The target is an Lrp/AsnC ligand binding domain-containing protein from Dactylosporangium darangshiense, possibly just one domain of it.

Target sequence: MTSSPATWAGDVQAVVLVRTVDPGAARLQRLLRRVPGVSAAWYLAGDADLLLLVSCQGLPELRRLITRLRIEGGATATTTHLVLRRLDAGADQAS

Starting antibody Fv, with heavy and light chains each numbered sequentially: VH: EVQLVESGGGLVQPGGSLRLSCAASGFTFSSYQMTWVRQAPGKGLEWVSYISVSGNFIYYADSVKGRFTISRDNSKNTLYLQMNSLRAEDTAVYYCARVIVTDTTDYFDVWGQGTLVTVSS VL: DIQMTQSPSSLSASVGDRVTITCQASQDINTYLNWYQQKPGKAPKLLIYDASSLQTGVPSRFSGSGSGTDFTFTISSLQPEDIATYYCQQLDFYTYTFGQGTKVEIK

All structures and binding changes described here are computed predictions, and none has been measured.

## Candidate 1: heavy D103K

Heavy D103, in CDR-H3, lies against R63 on a target helix and forms a salt bridge with it. How is binding affected by reversing its charge with D103K?

Prediction: Negatively. The starting design remains the parent, the best design so far and the base for the next mutation.

The model cannot place this variant reliably, so its contacts are unknown. Repulsion between lysine and target R63 is a plausible cause, which need not mean that the original salt bridge is essential.

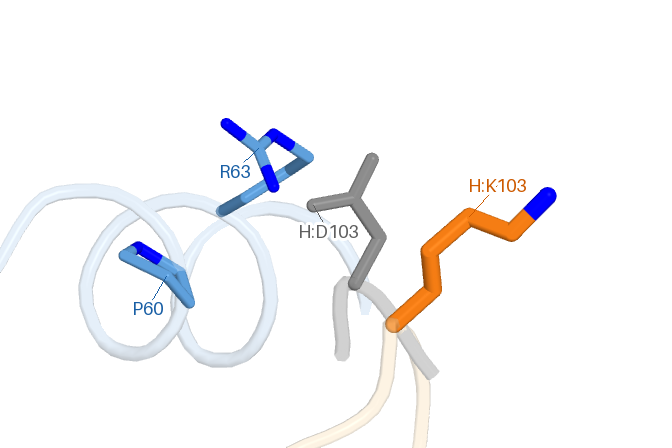
Heavy D103K beside target P60 and R63, with the old side chain in gray, the new one in orange and target residues in blue. Only one of the repeated predictions is pictured each time, with dashes for its possible hydrogen bonds; the discussion ignores those that don't recur across predictions.

## Candidate 2: heavy F57Q/T104L

Heavy F57, in CDR-H2, rests on target D11, S55, C56 and Q57, while heavy T104, in CDR-H3, only grazes target R64. True or false: F57Q/T104L would cost the binder some of its binding?

Prediction: True, binding is expected to fall, and the parent stays.

Again no dependable structure emerges. Replacing a broad aromatic ring with a flexible, polar glutamine may sacrifice useful packing, but the leucine could share the blame.

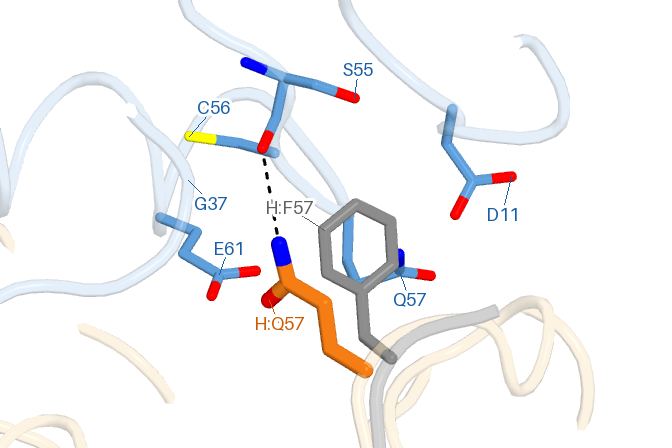
Heavy F57Q with target D11, S55, C56 and Q57 among its neighbours.

## Candidate 3: heavy S30I/T104E, light D92T

Heavy S30, in CDR-H1, has no lasting contact, and heavy T104 brushes target R64. Light D92, in CDR-L3, forms salt bridges with target R34 and R68. Should heavy S30I/T104E with light D92T go into the affinity-maturation round?

Prediction: No; the set seems to undermine binding and is dropped.

The binding geometry is too uncertain to read. Light D92T is the natural suspect, since threonine has no charge to offer two arginines, though the three mutations cannot be separated.

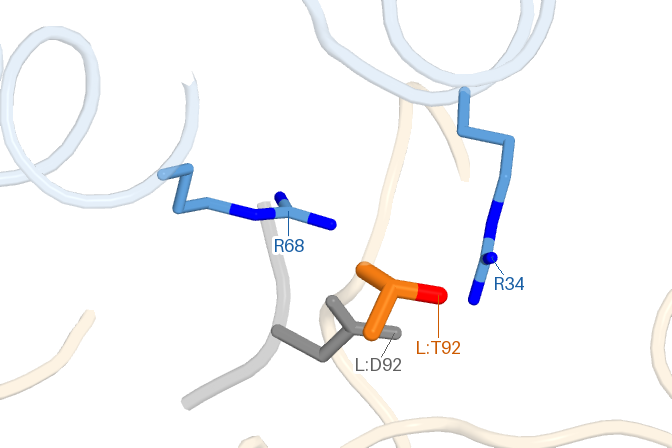
Light D92T beside target R34 and R68.

## Candidate 4: heavy Q33R

Heavy Q33, in CDR-H1, hydrogen-bonds to E61 on a target helix. What does Q33R do to binding?

Prediction: It improves it, and this candidate becomes the parent.

The arginine forms a salt bridge with target E61, lies along target Q57 and hydrogen-bonds to that residue's backbone. A long, positive side chain probably suits this spot because it can reach both the acid and the neighbouring loop. CDR-H3 adjusts too: heavy T105 gains a backbone hydrogen bond to target R64, while heavy V101 leaves target E61 and heavy D106 comes near that like charge.

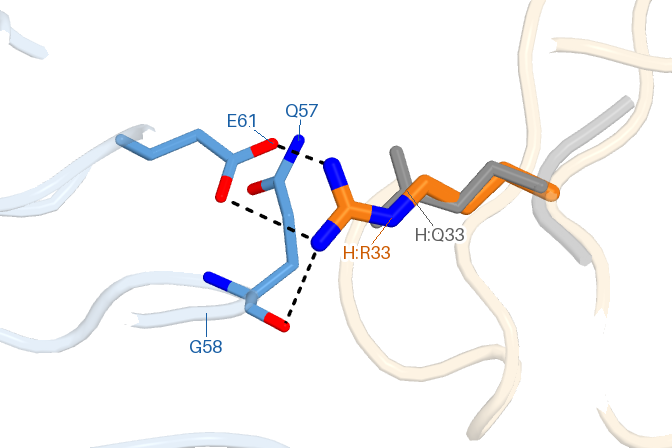
Heavy Q33R with target Q57, G58 and E61.

## Candidate 5: heavy T105N

Heavy T105 now holds target R64 through a backbone hydrogen bond. True or false: T105N would weaken binding?

Prediction: False; modelled binding is retained. With no gain, the parent stays.

Asparagine keeps the same bond, as one might expect of a contact that uses the main chain. Elsewhere, heavy D103 gains packing against target R63, heavy Y50 loses its hydrogen bond to target Q57, and light Y94 comes off target E61, with little net effect.

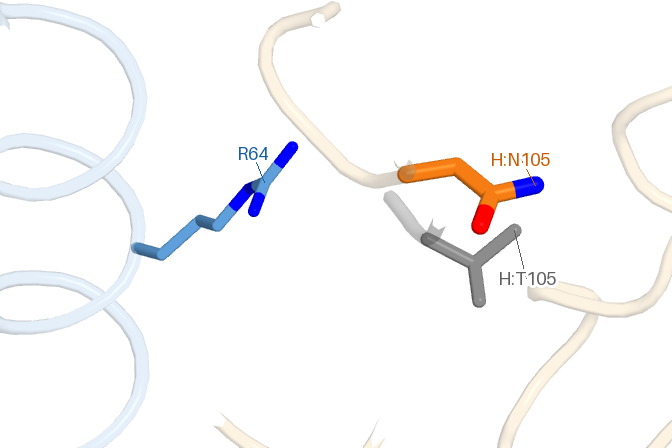
Heavy T105N beside target R64.

## Candidate 6: light Y32R

Light Y32, in CDR-L1, makes only glancing contact with target T67. Does Y32R belong in the maturation round?

Prediction: Yes; it seems to boost binding and is carried forward.

The arginine reaches a new partner, target E72, and forms a salt bridge. That pairing appears to outweigh its closeness to the positive target R68. Heavy T102 loses its backbone hydrogen bond to target R64, while heavy D106 is no longer close to target E61, which may ease some repulsion.

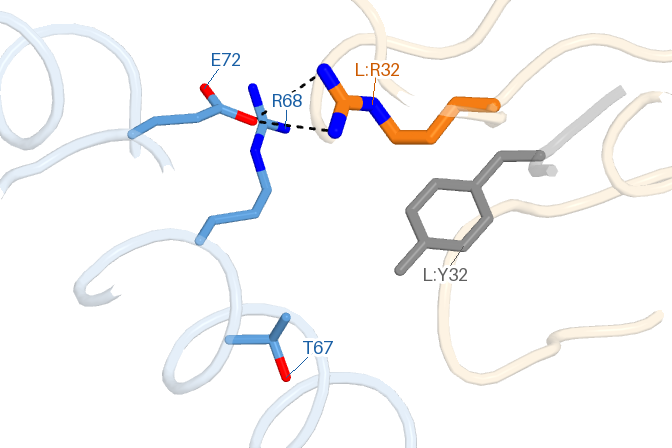
Light Y32R with target T67, R68 and E72.

## Candidate 7: heavy Y50H/S54G

In CDR-H2, heavy Y50 leans on target Q57 and hydrogen-bonds to it, and heavy S54 hydrogen-bonds to target D11. How does binding respond to Y50H/S54G?

Prediction: Negatively, so neither mutation is kept.

Histidine preserves both contacts with target Q57, but glycine has no hydroxyl for target D11. Light Y94 also loses its hydrogen bond to target Q57, and light F93 lifts off target P36. Some contacts form, including heavy T102's bond to target R64, but heavy D106 again approaches target E61. The missing serine bond is a reasonable explanation, although the smaller ring may contribute.

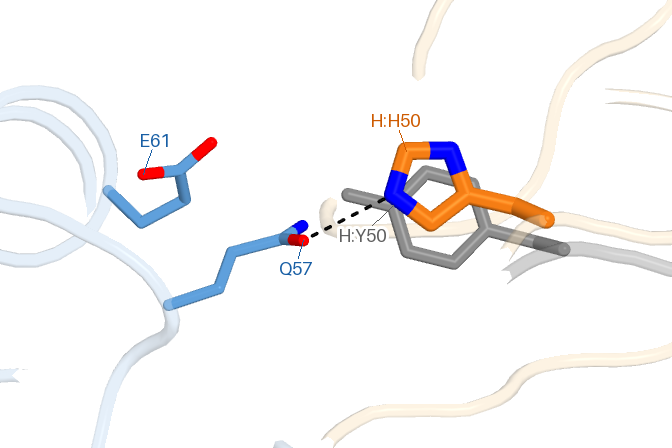
Heavy Y50H with target Q57 and E61.

## Candidate 8: heavy D103Q/T105I, light T31I

Heavy D103 has its salt bridge to target R63, heavy T105 has its backbone bond to target R64, and light T31, in CDR-L1, has no regular partner. True or false: heavy D103Q/T105I with light T31I would give up some binding?

Prediction: False; computed binding stays about level, and the parent is unchanged.

The glutamine loses the salt bridge and merely skims target R64. Heavy I105 keeps the backbone bond, and light I31 still has no partner. Heavy T102 regains its bond to target R64, and heavy D106 nears target E61. Either the bridge to target R63 is worth little or other changes make up for it.

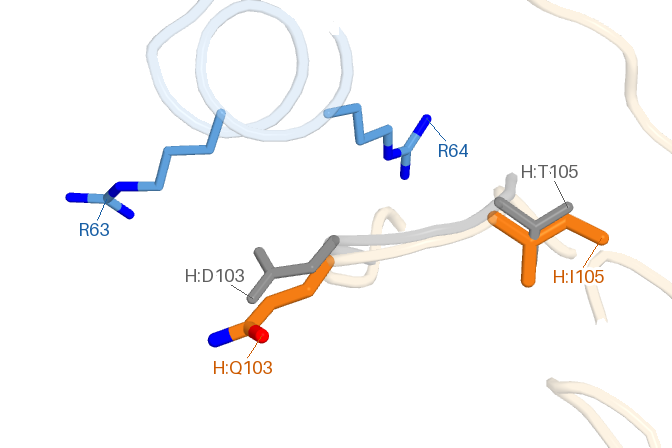
Heavy D103Q/T105I with target R63 and R64.

## Candidate 9: heavy T105I, light T31I/L91D

Heavy T105 bonds through the backbone to target R64, light T31 is out of contact, and light L91, in CDR-L3, just reaches target R64. Should heavy T105I with light T31I/L91D advance?

Prediction: Yes; binding appears stronger, and all three mutations enter the parent.

Light D91 forms a salt bridge with target R64, and the isoleucines behave as in candidate 8. Heavy R33 gains a hydrogen bond to target Q57 and heavy T102 one to target R64, while light Y94 leaves target E61. Since both isoleucines appeared before without a gain, the new acid is the likeliest contributor, though it is never tested alone.

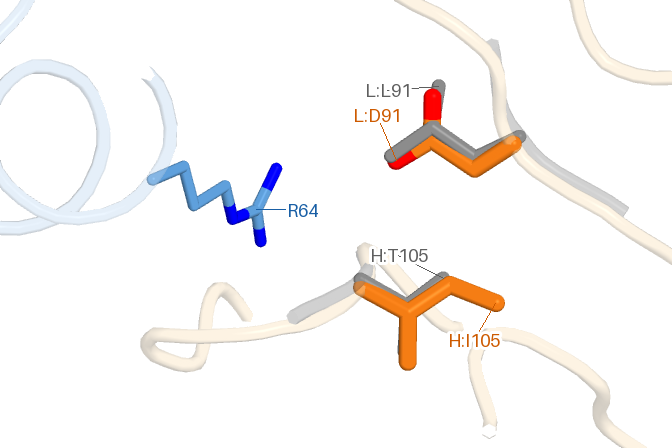
Heavy T105I and light L91D around target R64.

## Candidate 10: heavy Y59K, light R32A/D91S

Heavy Y59, in CDR-H2, sits against target P36. Light R32 pairs with target E72 while lying against target R68, and light D91 pairs with target R64. How is binding affected by heavy Y59K with light R32A/D91S?

Prediction: Very negatively, and the parent stands.

The model finds no trustworthy arrangement for the complex. The mutations remove the side chains behind two salt bridges and an aromatic contact, so a large predicted loss makes chemical sense, but each one's share is unknown.

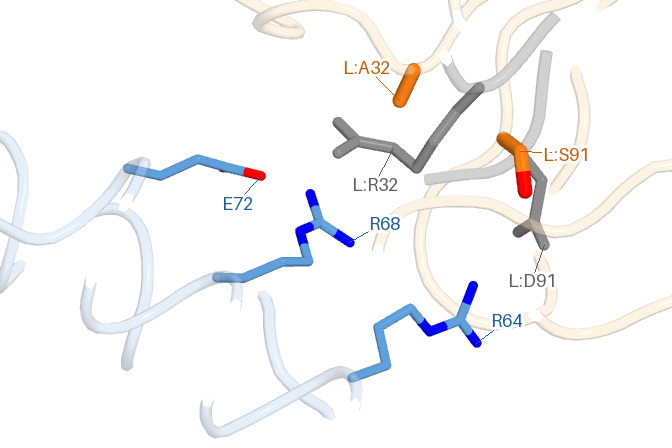
Light R32A/D91S with target R64, R68 and E72.

## Candidate 11: light A51S/T95I

Neither light A51, in CDR-L2, nor light T95, in CDR-L3, keeps any contact with the target. True or false: A51S/T95I would cost some binding?

Prediction: False; the design is expected to gain binding, and it becomes the parent.

Neither new residue engages the target. Heavy V53 settles against target A9 and light Y94 returns to target E61, while target Q57 loses a hydrogen bond from heavy R33 and packing from heavy Y50. These exchanges do not clearly explain the gain; an indirect effect on loop shape is possible.

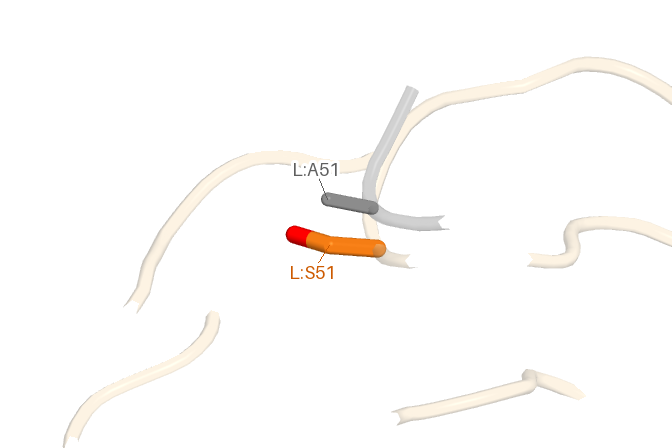
Light A51S, with no target residue close enough to draw.

## Candidate 12: heavy D106G

Heavy D106, in CDR-H3, forms a salt bridge with target R64. Is D106G one to take into maturation?

Prediction: No; it seems to undermine binding severely and is discarded.

Glycine makes only faint contact with target R64. Heavy Y50 and D103 gain packing on target Q57 and R63 respectively, and heavy V53 leaves target A9. This single mutation suggests that the lost salt bridge matters greatly, although glycine may also loosen the loop.

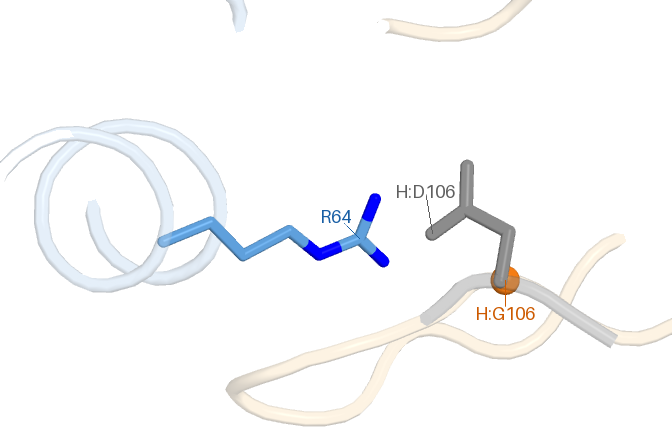
Heavy D106G beside target R64.

## Candidate 13: heavy D103Q

Heavy D103 still forms its salt bridge with target R63. What happens to binding with D103Q alone?

Prediction: Not much, and the parent keeps its aspartate.

The bridge disappears, the glutamine just brushes target R64, and nothing else changes. This pairing therefore looks dispensable, perhaps because water competes for it. Set beside candidate 1, the result suggests that the position tolerates a neutral side chain but not a positive one.

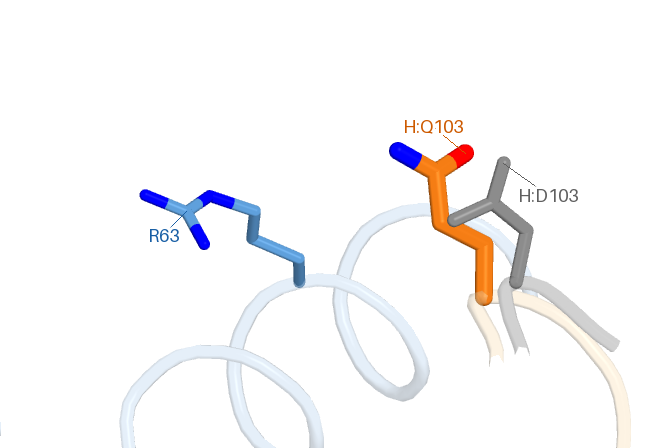
Heavy D103Q beside target R63.

## Candidate 14: heavy V53S

Heavy V53, in CDR-H2, touches A9 in a target loop. True or false: V53S would reduce binding?

Prediction: False; predicted binding holds, and the parent stays.

Serine gives up the contact without disturbing the others. This small hydrophobic patch probably adds little, which also makes it an unlikely explanation for candidate 11's gain.

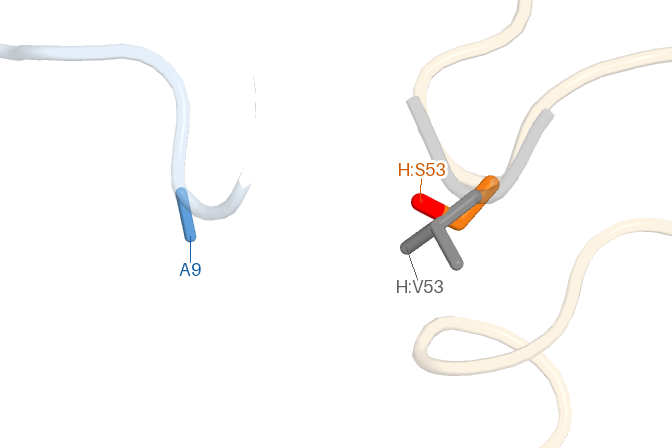
Heavy V53S beside target A9.

## Candidate 15: heavy Y59T

Heavy Y59 lays its ring against P36 in a target loop. Should Y59T go into the maturation round?

Prediction: No; binding appears to fall sharply, and the tyrosine stays.

Threonine makes no lasting contact, and the binder shifts on the target. Heavy F57 moves onto target P36 and away from D11 and S55, heavy S54 loses its bond to target D11, and heavy Y50 gains packing on target Q57. Aromatic rings stack well on proline, and this one probably holds CDR-H2 in position. Its loss may have contributed to candidate 10's result too.

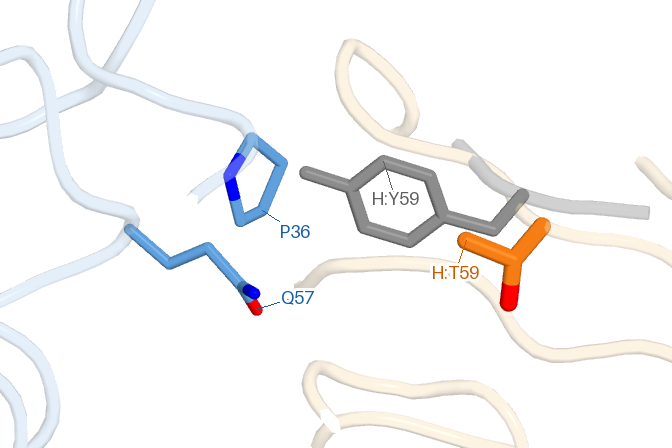
Heavy Y59T with target P36 and Q57.

## What this target wants

The best design is candidate 11, carrying heavy Q33R/T105I and light T31I/Y32R/A51S/L91D/T95I. It is predicted to bind far better than the start, with moderate confidence in the modelled interface.

Final sequence: VH: EVQLVESGGGLVQPGGSLRLSCAASGFTFSSYRMTWVRQAPGKGLEWVSYISVSGNFIYYADSVKGRFTISRDNSKNTLYLQMNSLRAEDTAVYYCARVIVTDTIDYFDVWGQGTLVTVSS VL: DIQMTQSPSSLSASVGDRVTITCQASQDINIRLNWYQQKPGKAPKLLIYDSSSLQTGVPSRFSGSGSGTDFTFTISSLQPEDIATYYCQQDDFYIYTFGQGTKVEIK

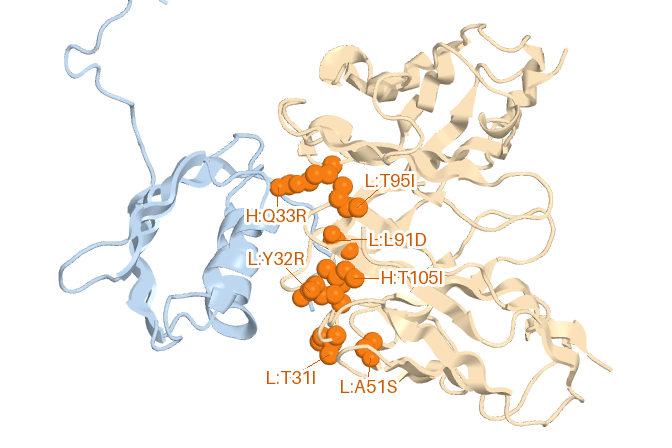
The whole final complex, with the target in pale blue, the binder in pale orange and side chains that differ from the start as orange spheres.

The predictions favor matching the charges on the target's helices. Arginines at heavy 33 and light 32 meet target E61 and E72, and an aspartate at heavy 106 meets target R64; each is supported by a single mutation. Aspartates at light 91, facing target R64, and light 92, facing target R34 and R68, also look useful, on evidence from combined mutations.

Along the target's loops and strand, the predictions favor an aromatic ring at heavy 59 against target P36 and, less certainly, heavy F57 for packing and heavy S54 for its bond to target D11. Light F93 and Y94 pack around target P36, and heavy N56 bonds to target D11, but these three are untested.

Heavy 53 accepts serine, heavy 103 accepts glutamine, and heavy 105 keeps its backbone bond with threonine, asparagine or isoleucine. The predictions argue against a positive charge at heavy 103, and most strongly against removing the acid at heavy 106 or the ring at heavy 59.